The target was the secretion system C-terminal sorting domain-containing protein from Allomuricauda.

Target sequence: MKKIYFVLLMALPLFSYGQDLVTVNNEPVQELKGFKMYPNPAYGSEVYITTETNGTKDVKVYDVFGEVVLTKRISTNTLDISRLVPGVYVLQVTERKKTMTRKLVVK

Starting antibody Fv, with heavy and light chains each numbered sequentially: VH: QVQLVQSGAEVKKPGSSVKVSCKASGGTYTNYVISWVRQAPGQGLEYLGWIKPETGTTKYNEKFKGRVTITADKSTSTAYMELSSLRSEDTAVYYCARLDMNIEEFGVTFYWGQGTMVTVSS VL: DVVMTQSPLSLPVTLGQPASISCRSSQSFGEDIAEIYMYWFQQRPGQSPRRLIYKVSTLDSGVPDRFSGSGSGTDFTLKISRVEAEDVGVYYCMQLLKNPWTFGQGTKLEIK

A model of the two together, with the target as the first chain:
């Protein structure tokens, strides 16, 4: 059976947006169908983010200290990461009100 | 090897301020923070805030907002924590800790200073 | 604030016996993310804290293999298979996910 994914995460994390969407209520799995992010580790200046829909995506990148270090709306499948220094990051991608969180390693 | 050396112990009166220094040596990462944590006698650890020395960006525990100021001087590799309007409840050991983003570990490496005892008494 | 609740707060143990410390967070960390944000520290008497376990279950350099960490979601556990005298001290879990960063209350391990 599919998990219930759509509702809880859009509204619930309003009490602090310094809190990422790893999300406070993770019981519903918010999944972007067909989500892929590559390369990871990333050695260059771009990563590719694809889904079955391949629609417009809102991307936030957090460093491990919880600071948002990149915010971008992309209408292609490419995210420019040239401003990210080498490190470990948490990438949050929202497409059509569905959100996926992934670890991003930049080398 | 990263080493953090803190300034010496201080005895302060209520209502005054204290400024604790934390001098770093070693380390090659530029994406790190210097954080401050305190520990009252017989009590647990309590986070105060951090600074990214490269950018001057700070983040504070809101419990202490308005009383804590964290600064850094890149030319001397020294971070500072100033706590104002001191009360007896502020008596604690104050630690600085450097947190490096470590790619090989996929996490954060901690380097701790030796601690600075601050005693607030009349 | 994310509350980290440790149990027990006082842990007297006979030498050579196992010890177990639980840490529960008030918010879930997610399976793939917990390894970045969950830490255990050991503070021996009179010393600064040291990182003991990172990524939920990975021992820091120089930590004996009698220590182990486990957990997911909101529940994390630190275990010592056979307590030795050098293990005396206070153990803290910590989360780095959300500001303010928070520690558990601490678990004081003593030899009885």

All structures and changes in binding described here were predicted by computation, and none was confirmed by measurement.

The first candidate carried heavy M101E, and predicted binding was greatly improved. The methionine, in CDR-H3, had rested against target V64, G87 and V88. Glutamate stayed against V64 and G87 and formed a hydrogen bond to the backbone of V88, while the pose shifted and light I36 lost contact with target V64. An acid looks out of place among valines, but its methylene groups can still pack while its carboxylate accepts a bond from a backbone amide, which probably explained the gain. This became the best design so far.

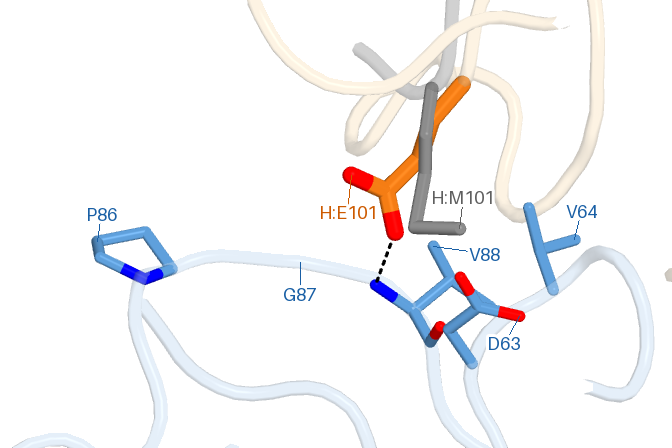
Heavy M101E beside target D63, V64, P86, G87 and V88, with the old side chain gray, the new one orange and the target's residues blue. Dashes in these pictures mark polar contacts in a single prediction; the discussion ignores those that don't recur across predictions.

With light N99F, predicted binding was essentially unchanged. Neither the asparagine nor the phenylalanine made a consistent contact from this CDR-L3 position, although the pose moved. The aromatic ring apparently found no surface to bury itself against, and the substitution was not kept.

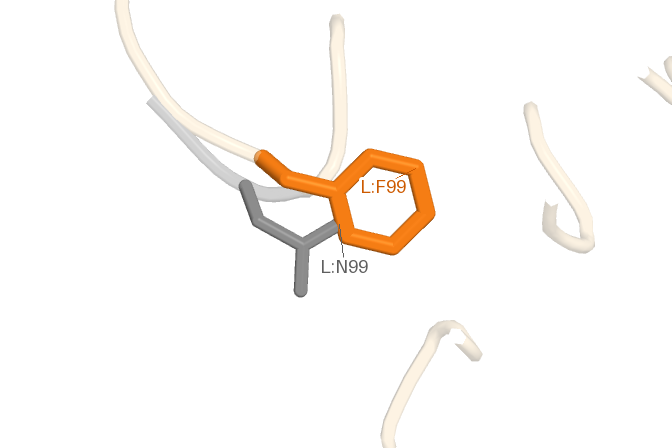
Light N99F, with the old binder superposed on the new pose and no target residue near enough to draw.

Heavy N31Y/L99R/G107A was expected to be a much weaker binder. In the best design so far, heavy N31 in CDR-H1 hydrogen-bonded to target D63 and lay against target F65. In CDR-H3, heavy L99 also met F65, and heavy G107 grazed target V64 and V88. The candidate could not be placed reliably on the target, so there were no new contacts to interpret. A lost hydrogen bond, a charge beside the phenyl ring and crowding at the glycine were all plausible causes that could not be separated. None of the substitutions was retained.

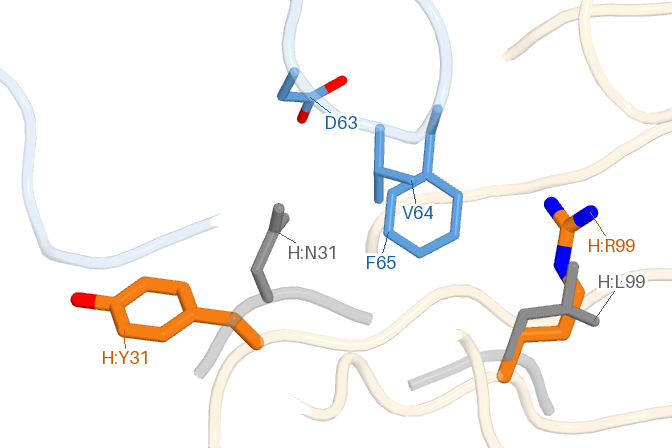
Heavy N31Y/L99R near target D63, V64 and F65, with the variant superposed on the earlier design's pose.

The modelled interface deteriorated with light I36E. This CDR-L1 isoleucine had packed against target V88 and K103. Glutamate gave up that packing for a salt bridge to K103, and in the shifted pose the neighbouring light E35 lost its own bridge to the same lysine. The new acid seemed only to take over an existing charge pair, at the price of a nonpolar contact. Isoleucine stayed.

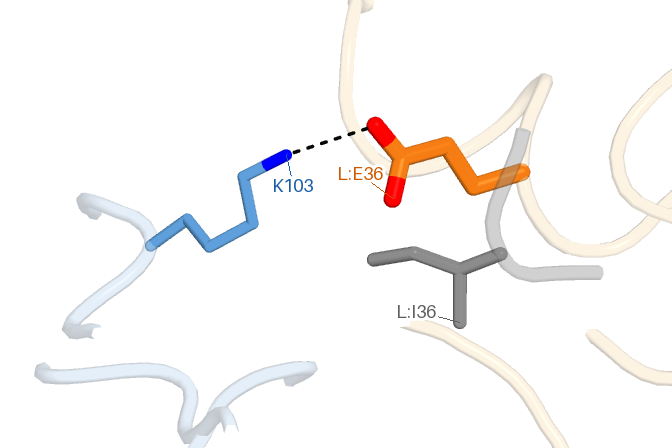
Light I36E and target K103, with the old binder superposed on the new pose.

Next came heavy I103Y, for which predicted binding was reduced. From CDR-H3, the isoleucine had touched target P86, G87 and K107. Tyrosine still met P86 and G87, but the pose moved and the contact with K107 disappeared. A compact, branched side chain probably fitted this patch better than a long, flat ring, and the candidate was set aside.

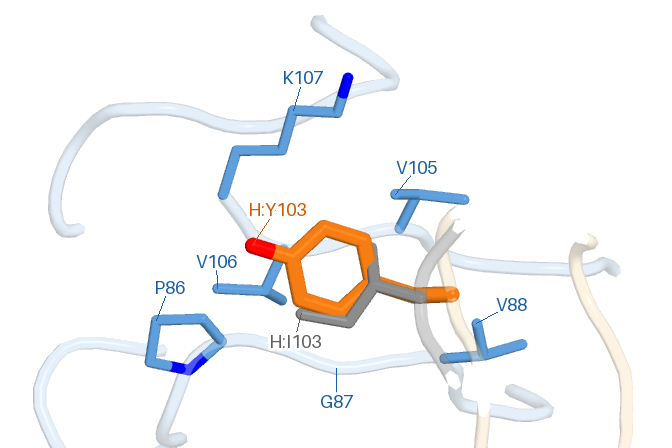
Heavy I103Y with target P86, G87, V88, V105, V106 and K107.

Combining heavy V33M with light F29G/E35Q sharply reduced predicted binding. Methionine at heavy 33, in CDR-H1, lay against target F65 as valine had, and light 29 in CDR-L1 made no stable contact before or after. The clearest local change was at light 35, where neutral glutamine lost the salt bridge to target K103.

The pose also rearranged. Heavy F106 gained packing against target V64, Y89 and V90, whereas heavy I103 left target G87, light I36 left target K103 and light Y37 left target V90. The missing charge pair was a likely contributor, but glycine might also have loosened CDR-L1, and the longer methionine could not be excluded. The best design so far stood.

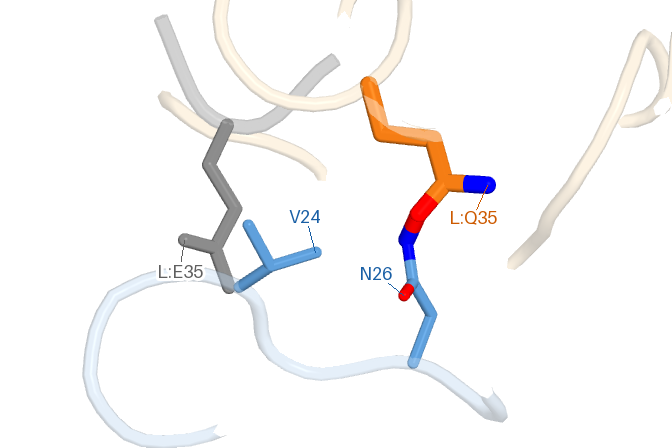
Light E35Q with target V24 and N26, the old binder superposed on the new pose.

Light S28R/E31D/D32S, all in CDR-L1, left predicted binding about the same. Light 28 had no lasting contact as either residue. Shortening light E31 removed a faint contact with target K3, and light 32 exchanged glancing contacts with target Y5 and K103 for a hydrogen bond to target T101. As the pose shifted, light I33, E35 and I36 gained packing against target T101, K103 and V90, respectively. These additions brought no net advantage, for reasons the contacts did not reveal, and the substitutions were dropped.

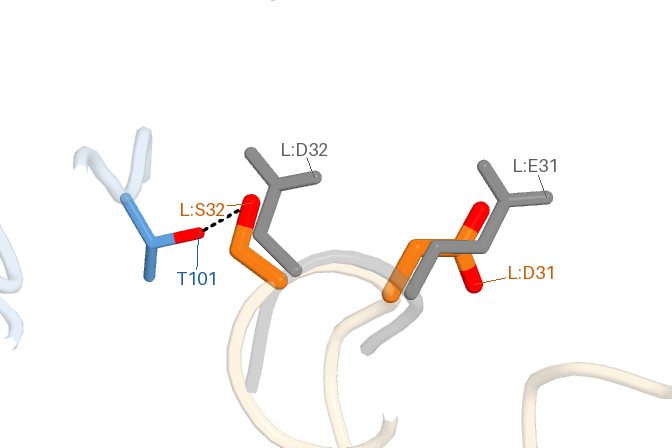
Light E31D/D32S and target T101, with the old binder superposed on the new pose.

The candidate with light I33W was expected to be neither a stronger nor a weaker binder. In the best design so far, this CDR-L1 isoleucine only brushed target R102 and K103. Tryptophan, in an altered pose, spread across target V24, V90, T101, R102 and K103. There was evidently room for the indole, but covering more surface was not enough to help, and isoleucine was retained.

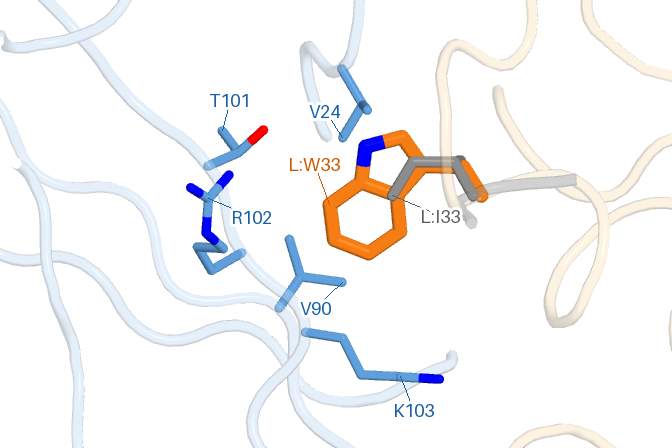
Light I33W among target V24, V90, T101, R102 and K103, with the old binder superposed on the new pose.

Heavy L99W made the modelled interface deteriorate severely. Leucine and tryptophan both packed against target F65, so the contacts alone did not explain the loss. The pose did move, however, and F65 was already surrounded by binder side chains, including heavy V33, heavy V108 and light W101. A reasonable inference was that leucine suited the shape of this enclosure and the rigid indole did not. Leucine remained in place.

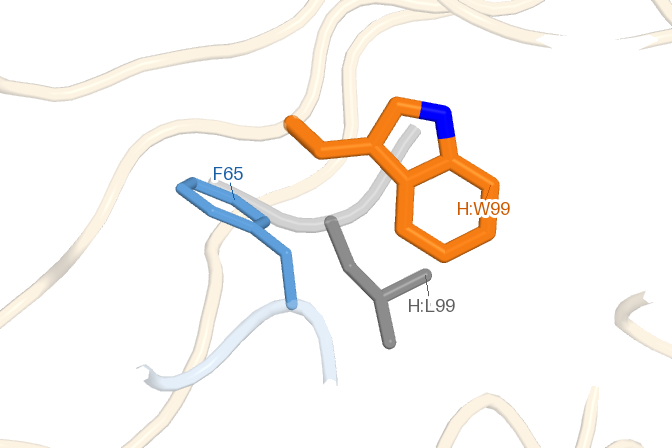
Heavy L99W next to target F65.

When heavy T57S was combined with light G30P/K98Q, predicted binding was improved. Serine at heavy 57, in CDR-H2, preserved the threonine's hydrogen bond to target E67. Light 30 in CDR-L1 had no regular contact as glycine or proline, and light 98 in CDR-L3 went from having none to skimming target V22.

Elsewhere in the shifted pose, light D32 gained a hydrogen bond to the backbone of target K103, and light I33 settled against target T101. Proline might have steadied CDR-L1 in a useful conformation, but no substitution was tested alone, so the credit belonged to the set. All three were carried forward with heavy M101E.

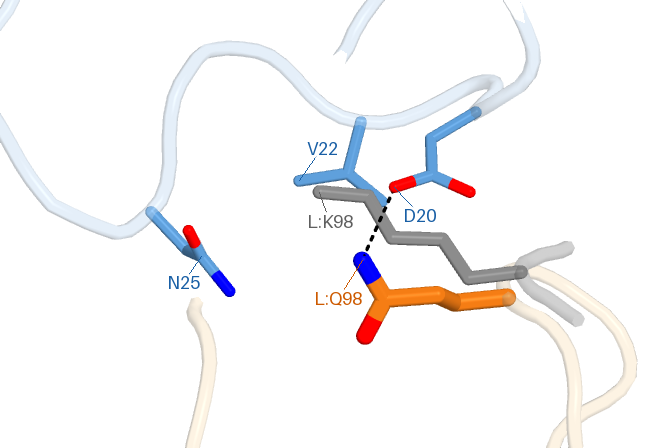
Light K98Q with target D20, V22 and N25.

For heavy S57D/E101R/N102Y, predicted binding was greatly reduced. Aspartate at heavy 57 replaced the hydrogen bond to target E67 with a negative charge close to that acid. Arginine at heavy 101 bonded to the backbone of target P86, but gave up the glutamate's bond to target V88 and its packing against V64, G87 and V88. Heavy 102, which had only grazed target V88 as asparagine, lay against V64 and V88 as tyrosine.

In the new pose, heavy E104 formed a salt bridge with target K103 and light I36 reached target V64. Meanwhile, heavy N31 lost target D63 and F65, and heavy K52 no longer packed against target E67. Charge repulsion and the loss of the glutamate's anchor were both likely liabilities, though their shares were unknown. The candidate was discarded.

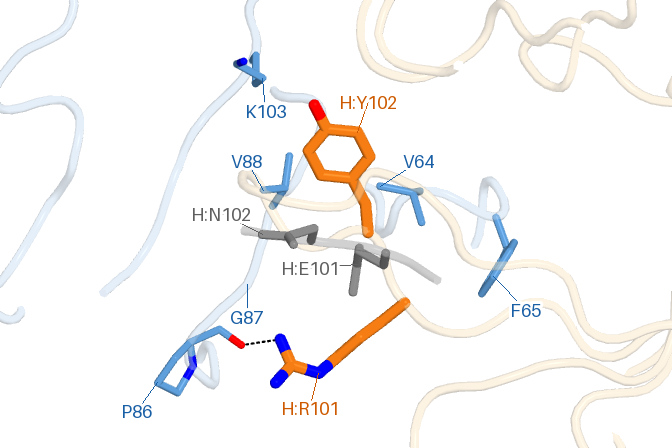
Heavy E101R/N102Y with target V64, F65, P86, G87, V88 and K103.

Heavy F106E was expected to be a stronger binder. This CDR-H3 phenylalanine had leaned on target K103 and V105. Glutamate maintained that packing and added a salt bridge to K103, although light D32 lost its bond to the lysine's backbone. Lysine offers a nonpolar stem and a charged tip, and glutamate probably did better by complementing both. Unlike light I36E, this substitution also left the bridge from light E35 intact. It joined the best design so far.

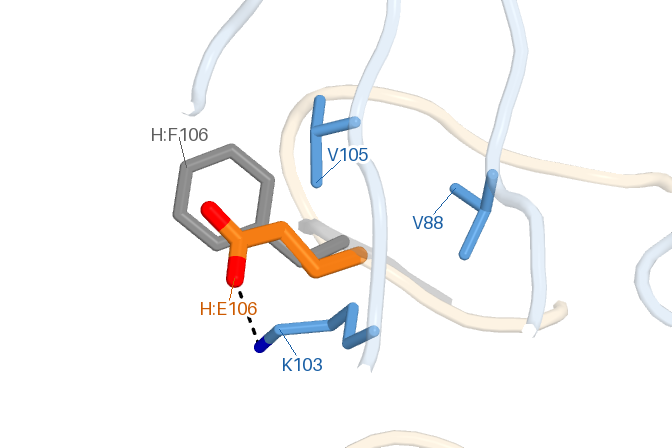
Heavy F106E beside target V88, K103 and V105.

With heavy L99T/E101W and light L97R, the modelled interface deteriorated markedly. The smaller threonine at heavy 99 still touched target F65. Tryptophan at heavy 101 packed against target V64 and V88, but lost G87 and the hydrogen bond to the V88 backbone. In CDR-L3, light 97 lost its marginal contacts with target V22 and T23.

The pose changed around target F65, which gained heavy W50 and light L96 as neighbours while losing heavy N31 and K52, and heavy I103 came away from target G87. The result was consistent with a need for a hydrogen-bond acceptor at heavy 101, although the accompanying substitutions could also have done harm. None was kept.

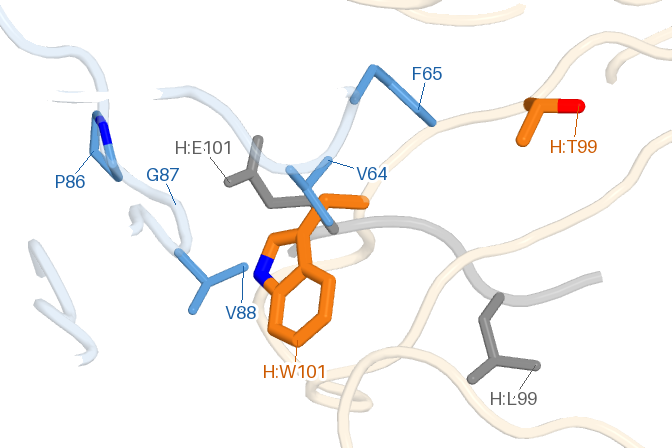
Heavy L99T/E101W with target V64, F65, P86, G87 and V88.

Light Q98G left predicted binding effectively unchanged. The CDR-L3 glutamine had only skimmed target Q19, D20 and T23, and glycine made no persistent contact. With a shift in pose, light D32 recovered its bond to the backbone of target K103, while light W101 lost its packing against target F65. The glutamine side chain therefore appeared to contribute little, but removing it offered no advantage, and it stayed.

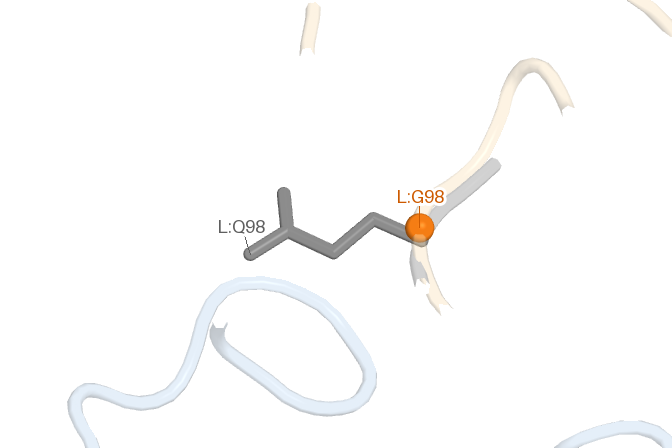
Light Q98G, with the old binder superposed on the new pose and no target residue near enough to draw.

The best design overall carried heavy T57S/M101E/F106E and light G30P/K98Q. Its interface was modelled with confidence, and it was expected to be a much stronger binder than the starting Fv.

Final design: VH: QVQLVQSGAEVKKPGSSVKVSCKASGGTYTNYVISWVRQAPGQGLEYLGWIKPETGSTKYNEKFKGRVTITADKSTSTAYMELSSLRSEDTAVYYCARLDENIEEEGVTFYWGQGTMVTVSS VL: DVVMTQSPLSLPVTLGQPASISCRSSQSFPEDIAEIYMYWFQQRPGQSPRRLIYKVSTLDSGVPDRFSGSGSGTDFTLKISRVEAEDVGVYYCMQLLQNPWTFGQGTKLEIK

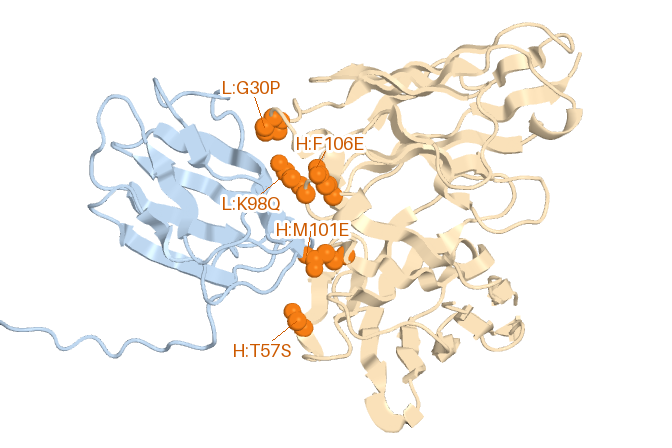
The whole final complex, with the target pale blue, the binder pale orange and the side chains that differ from the start as orange spheres.

Taken together, the predictions favored a nonpolar centre around target V64 and F65, supplied by heavy V33, L99 and V108 and light Y37 and W101. Aliphatic side chains were also preferred at heavy 103, against target P86, G87 and K107, and at light 36, against target V88 and K103. The clearest single gains came from glutamates that packed and made a polar bond at once: heavy E101 with the backbone of target V88, and heavy E106 with target K103, which it shared with light E35. The acidic patch of target D63 and E67 was met by positively charged heavy K52 and by neutral hydrogen-bonding residues at heavy 31 and 57.

The predictions disfavored bulky aromatics at heavy 99 and 103, and an acid at light 36 that sacrificed packing. On the less direct evidence of combined substitutions, they also argued against replacing heavy E101 with arginine or tryptophan, putting arginine or threonine at heavy 99, neutralizing light E35, or placing an acid beside target E67. Extra bulk at light 33 or 99 made little difference. What the models rewarded most clearly was a polar bond added where the side chain could go on packing against the target.